Researcher: This site on a MarR family protein from Planctomycetota mixes charged side chains, an exposed leucine and a loop with backbone groups open to hydrogen bonding. How does a nanobody cover the greasy part while satisfying the polar groups around it?

The target is: MPKKLPQKRRPPVGTAVATPASKKKAGVASPADSLASRPPSWTFLTNHAHAIILLSQEPSIILREVAVRIGITERAVQRIIAELEEAGYIEKHKVGRQNHYRILASQPLRHPIENHRTIGDLLDLIRRGR

The starting nanobody is: QVQLQESGGGLVQAGGSLRLSCAASGNTSRITLTGWYRQAPGKEREFVAGINTGGITDYADSVKGRFTISRDNAKNTVYLQMNSLKPEDTAVYYCAVFVPSASNPYKIKKYWGQGTQVTVSS

Predicted structure:
């Protein structure tokens, strides 16, 4: 690895080329495949925002799928959902055997920088591809 | 700490109108949202409409365009005007208020009224 070695590299030589090889299958996954599968080091929105965005789009999504889509553990998703419920942003109820989530869109955002706007405003901003 | 009294329920023909009232008393200064919920026999209680302290409203899809939530701050009363009523609107209607917890202001405690029956005959 890194990182060092190969050397890299100095420059030379276009071996580096294939680095960005995010790709597929090939089981011989390059280091780039490993890096490409990791989430970015930071995002503008928190995982709470990611979770409530997904719930607004797919109200009966199962929490394991939420975890896969965000890139965190299912246990972390369960904690986020509980926190959203405790804060009054969502309510859960059953439809058949599945959970269904209602967004309480008029609740204000929490930080003083944005709390003049509602969670509904944030969801509207993100909603595309209606 | 907050007491809610619903009123205005009753029997009405399909297509008719009713206006529900939710009067709040007690420590009402910390209420952040007031909502109407309803529960039909054999079903879970479901959200109908809500209004926050800034007057922003939200409605369930099934009632949009037919129901209007509003507030009279001087009377600590929230109203639900229900127009174009359908038999499917038959339920006990509950008022609820959201109040920040004293120990954790980011956690909401919900207080409920006793409910008022709305029956829409076909």
């Amino acid at each position: 690895m890194p990182k060092k070695l190969p050397q890299k590299r100095r420059p030379p030589v276009g071996t580096a080329v294939a680095t960005p090889a995010s790709k597929k299958k090939a089981g011989v996954a390059s280091p780039a495949d490993s890096l490409a599968s990791r989430p970015p080091s930071w995002t503008f929105l928190t995982n709470h925002a990611h979770a409530i965005i997904l719930l607004s789009q797919e109200p009966s999504i199962i929490l394991r799928e939420v975890a896969v889509r965000i890139g965190i553990t299912e246990r972390a998703v369960q904690r986020i959902i509980a926190e959203l419920e405790e804060a009054g942003y969502i309510e859960k109820h059953k439809v058949g055997r599945q959970n269904h989530y209602r967004i309480l869109a008029s609740q204000p955002l929490r930080h003083p920088i944005e709390n003049h706007r509602t969670i509904g405003d944030l969801l509207d901003l993100i909603r595309r591809g209606r | 700490q907050v007491q809610l009294q619903e009123s205005g329920g009753g029997l009405v023909q399909a297509g008719g109108s009713l206006r529900l009232s939710c009067a709040a008393s007690g420590n009402t200064s910390r209420i952040t949202l007031t909502g109407w919920y309803r529960q039909a026999p054999g079903k879970e209680r479901e959200f109908v409409a809500g209004i926050n302290t800034g007057g922003i409203t939200d409605y369930a899809d099934s009632v949009k365009g037919r129901f209007t939530i509003s507030r009279d701050n001087a009377k600590n009363t929230v109203y639900l005007q229900m127009n174009s009523l359908k038999p499917e609107d038959t339920a006990v209607y509950y008022c609820a208020v959201f109040v920040p917890s004293a120990s954790n202001p980011y956690k909401i405690k919900k207080y409920w009224g006793q409910g008022t029956q709305v029956t829409v005959s076909s």

Modeller: Nothing here is measured in a lab; structures and outcomes alike are computed predictions. Numbering runs sequentially along each chain, without an antibody scheme. Each round mutates the baseline, the best binder so far.

Researcher: First comes I56V+P100R+S103R. In CDR2, I56 grazes target S106 and T118, while the two CDR3 residues have no lasting contact. Would you keep it or drop it?

Modeller: Keep it; predicted binding improves, making this the baseline. The V56 backbone hydrogen-bonds to target S106, and binder T32 to target Q107, though binder D58 and Y59 each lose a hydrogen bond. Neither arginine finds a steady partner. The smaller valine may help CDR2 settle, but its share cannot be separated.

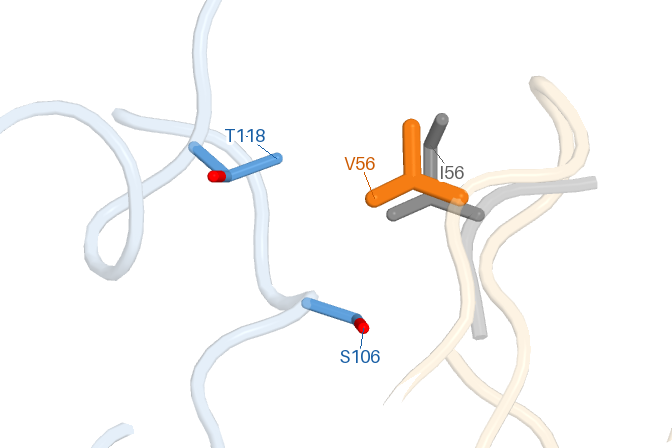
I56V beside target S106 and T118, with the old side chain gray, the new one orange and target residues blue. Only one of the repeated predictions is pictured each time, with dashes for its possible hydrogen bonds; the text goes by what most predictions agree on, which may be fewer bonds.

Researcher: In CDR1, T32 hydrogen-bonds to target Q107. True or false: T32S changes binding very little.

Modeller: True, as modelled, so the baseline stays. Serine makes the same bond, suggesting that the hydroxyl suffices here.

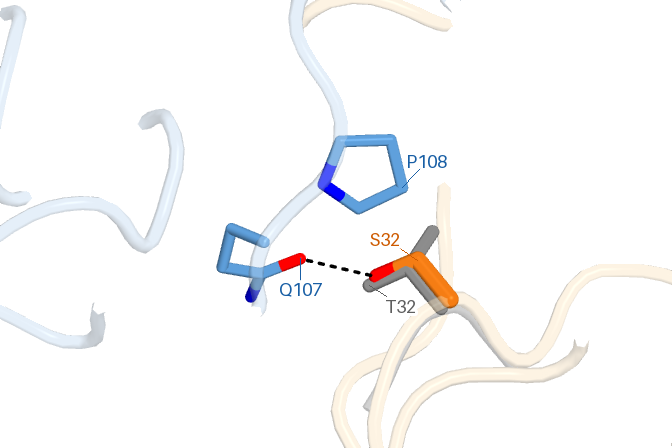
T32S beside target Q107 and P108.

Researcher: Binder N52 bonds to the backbone of target S106, while in CDR3, Y106 rests on target R110 and K107 brushes target E86. Does N52D+Y106D+K107S improve binding?

Modeller: No, predicted binding is far worse, and no reliable pose emerges to show new contacts. Losing an aromatic ring and the asparagine's donor group could hurt, as could more negative charge near target E86.

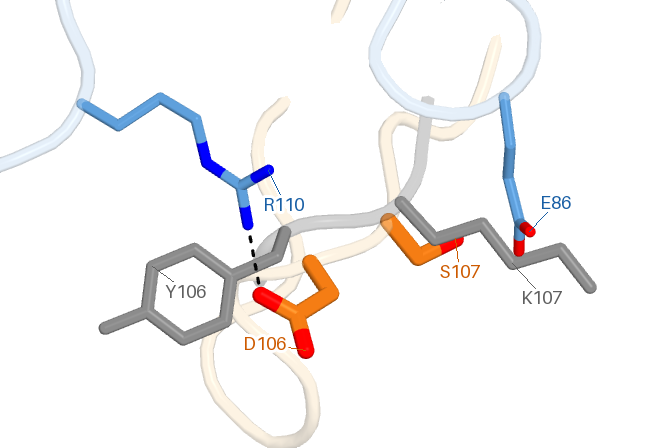
Y106D and K107S with target E86 and R110.

Researcher: Next is R30G+G54R+F98H, one mutation per CDR. R30 and G54 have no stable partners, and F98 lies against target L104. Is affinity expected to increase?

Modeller: Yes, an increase is expected, and this becomes the baseline. H98 hydrogen-bonds to target Q107, R54 leans on target H116, and binder L33 now meets target L104. G30 stays unengaged. Histidine may suit this partly polar spot by combining a ring with hydrogen bonding, though the gain belongs to the trio.

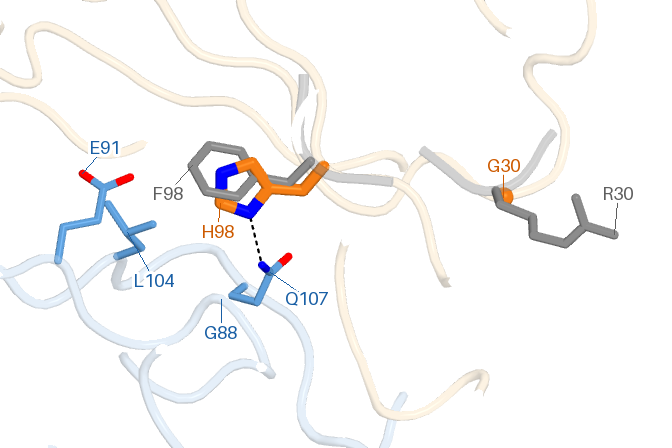
F98H and R30G with target G88, E91, L104 and Q107.

Researcher: Binder R54, V56 and H98 touch target H116, T118 and Q107, respectively. Is the binder worse after R54G+V56S+H98Y?

Modeller: Yes, it is predicted to bind far worse. G54 loses contact, S56 bonds through its backbone to target S106, and Y98 trades Q107 for target E91 and L104. Binder Y37 gains a bond to target R102, but binder D58 loses its salt bridge there, and framework F47 leaves L104. The larger ring may disturb its neighbours.

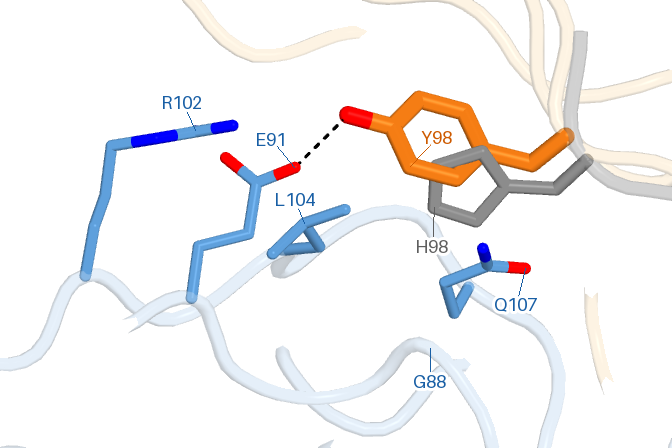
H98Y amid target G88, E91, R102, L104 and Q107.

Researcher: In CDR1, L33 covers target L104, S106 and Q107. CDR2's G50 skims S106, and CDR3's K110 forms a salt bridge with target E91. Keep or drop L33H+G50H+K110N?

Modeller: Drop it; computed binding suffers greatly, and the binder cannot be placed with confidence. Plausibly the histidines crowd the target loop, while asparagine lacks the charge for the salt bridge.

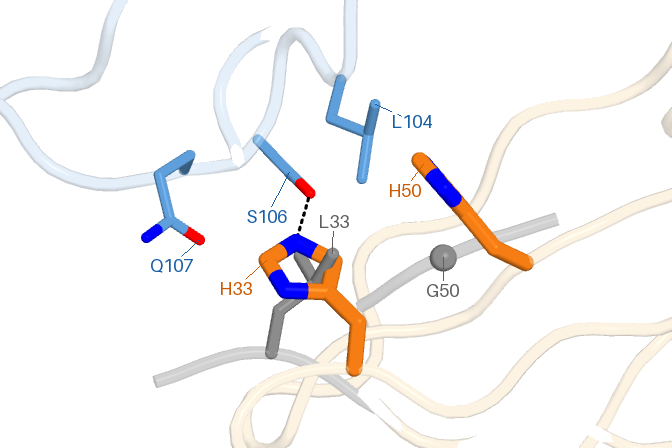
L33H and G50H with target L104, S106 and Q107.

Researcher: The binder's N104, in CDR3, has no regular contact. True or false: N104S makes little difference.

Modeller: True in the prediction, and it is not carried forward. Serine is equally unengaged, which probably explains the tolerance.

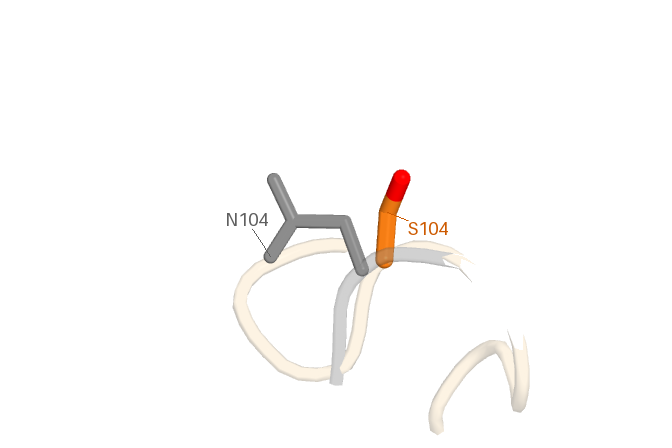
N104S, with no target residue near enough to draw.

Researcher: Binder K107 lies against target E86. Does K107H improve binding?

Modeller: No, it makes predicted binding worse. Histidine still touches E86, but binder L33 loses target L104. A flexible, positive lysine probably suits the glutamate better than a shorter, mostly neutral ring.

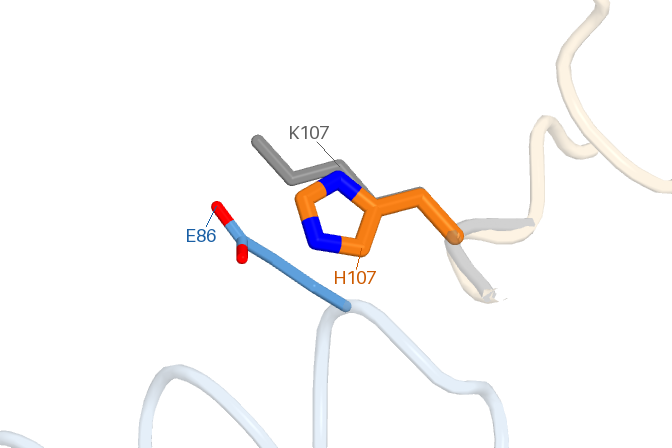
K107H beside target E86.

Researcher: Binder V56 sits on target T118. Is V56T expected to raise affinity?

Modeller: No real change is expected, so valine stays. Threonine touches target S106 and T118, while binder N52 loses its packing against S106. The similar branched shape seems to serve equally well.

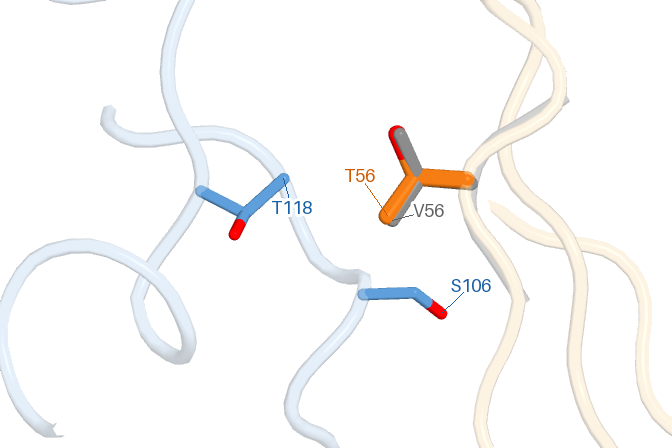
V56T beside target S106 and T118.

Researcher: Binder R54 rests on target H116, T57 in CDR2 grazes target S106, and H98 bonds to target Q107. Does R54L+T57H+H98E make a worse binder?

Modeller: Yes, a much worse one by prediction. L54 and H57 only brush those partners. E98 keeps the Q107 bond but sits near target E91, so repulsion is a likely contributor. Binder Y37 again gains target R102, while the F47 contact with target L104 and the D58 salt bridge disappear.

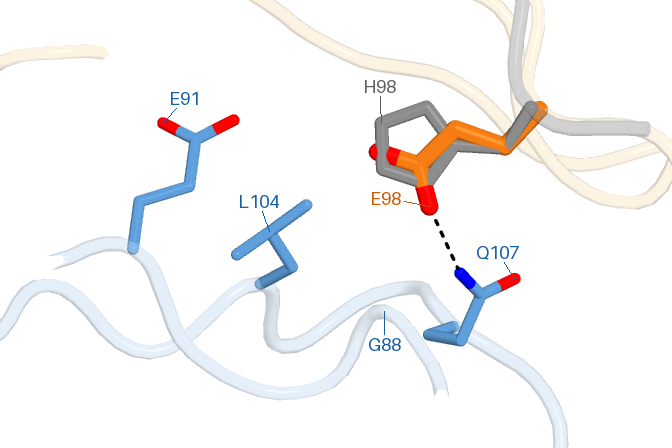
H98E amid target G88, E91, L104 and Q107.

Researcher: Binder T32 still hydrogen-bonds to target Q107. On the present baseline, would you keep T32S or drop it?

Modeller: Keep it; modelled binding improves, giving a new baseline. S32 retains the bond, binder N52 now meets target P108, and binder R100 bonds to target Y89 and the P108 backbone. The same mutation is neutral before R30G+G54R+F98H, so context matters. Perhaps removing a methyl lets the loops settle closer only in these new surroundings.

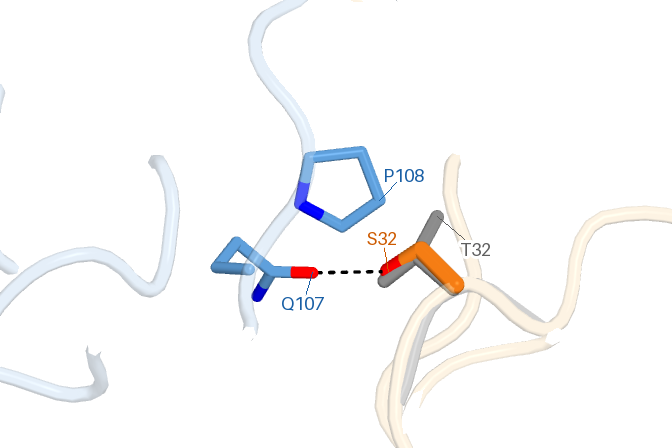
T32S with target Q107 and P108.

Researcher: Binder R54 contacts target H116, H98 contacts target G88 and Q107, and K107 contacts target E86. Should we expect higher affinity from R54Y+H98F+K107A?

Modeller: No, a large decrease is expected. Y54 keeps H116, and F98 touches G88 and target L104 but cannot bond to Q107. A107 loses E86. Binder F47 also leaves L104, and binder T57 and D58 lose backbone bonds to target S106. Extra hydrophobic surface apparently cannot replace these polar contacts.

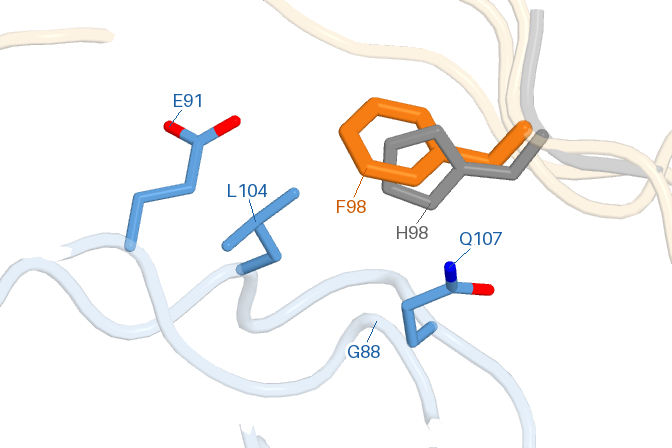
H98F amid target G88, E91, L104 and Q107.

Researcher: Now L33I+H98I+R100Q. L33 covers target L104, S106 and Q107, and H98 meets target G88 and Q107. R100 bonds to target Y89 and the backbone of P108 and L109, and lies along R110. Is this binder worse than the baseline?

Modeller: Yes, far worse as computed. Q100 holds none of those contacts. I98 touches L104 without bonding to Q107, while I33 and binder F47 both lose L104. New bonds from binder Y37 and R54 do not compensate. Losing arginine's reach and multiple donors probably contributes, though it is not isolated.

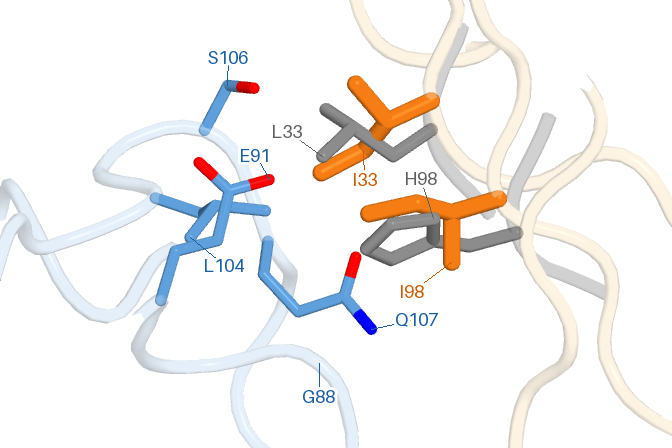
L33I and H98I with target G88, E91, L104, S106 and Q107.

Researcher: Binder S32 bonds to target Q107, CDR2's D58 touches target A105 and bonds through its backbone to S106, and R100 holds the network just described. Keep or drop S32R+D58Y+R100F?

Modeller: Drop it; predicted binding falls steeply, with no trustworthy pose to inspect. Bulk at 32 and 58 may obstruct the fit, and phenylalanine cannot supply arginine's hydrogen bonds.

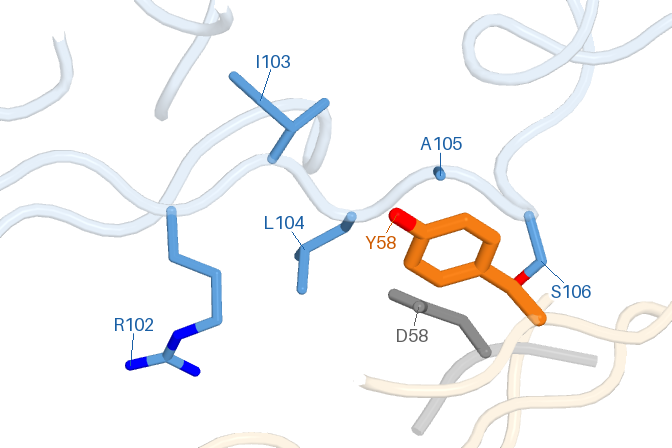
D58Y beside target R102, I103, L104, A105 and S106.

Researcher: Binder N52 engages target S106 and P108, and D58 engages target A105 and S106. CDR3's I108 pairs backbones with target E86 and rests on A87. Does N52H+D58L+I108L improve binding?

Modeller: No, modelled binding is much worse, and the placement is too uncertain for contacts to explain why. Replacing short polar residues might disrupt CDR2, and altered branching might shift CDR3.

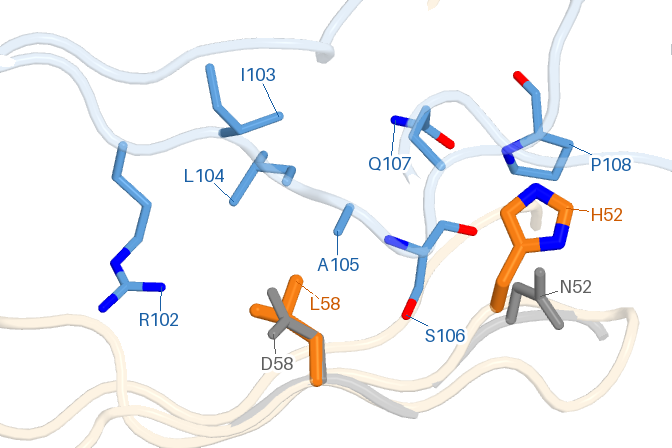
D58L and N52H, laid onto the earlier design's pose, beside target residues R102 through P108.

Researcher: Which design is best overall?

Modeller: The one carrying R30G+T32S+G54R+I56V+F98H+P100R+S103R. It is predicted to bind far better than the start, with a confidently modelled interface.

Its sequence is: QVQLQESGGGLVQAGGSLRLSCAASGNTSGISLTGWYRQAPGKEREFVAGINTRGVTDYADSVKGRFTISRDNAKNTVYLQMNSLKPEDTAVYYCAVHVRSARNPYKIKKYWGQGTQVTVSS

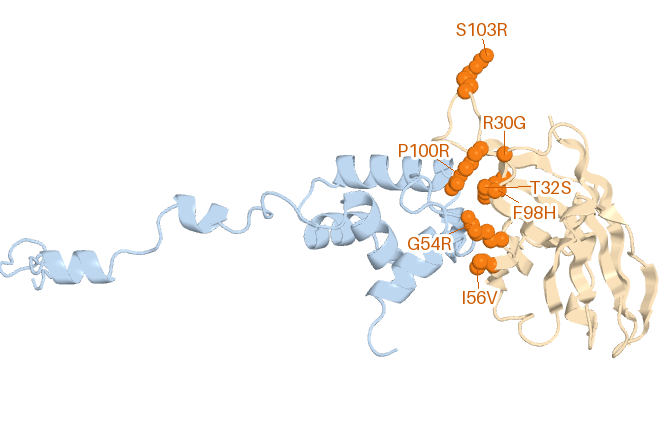
The final complex, with the target pale blue, the binder pale orange and side chains that differ from the start as orange spheres.

Researcher: What does this target want from a binder?

Modeller: The predictions favor hydrophobic cover surrounded by hydrogen bonds. Binder L33 and F47 cover target L104. A small hydroxyl at 32 and histidine at 98 bond to target Q107, while binder N52 and the backbone of 56 to 58 hold target S106. Valine or threonine serves at 56.

Long, positive side chains are favored around that centre: R54 at target H116, R100 at target Y89 and the nearby loop, K107 at target E86 and K110 at target E91. Binder Y37, Y106 and I108 add packing and hydrogen bonds.

The predictions argue against replacing K107 with histidine and, less directly, against negative charge near target E91, extra bulk against the S106 loop, or giving up H98 or R100. Those latter warnings come from combined mutations, so each residue's share remains uncertain.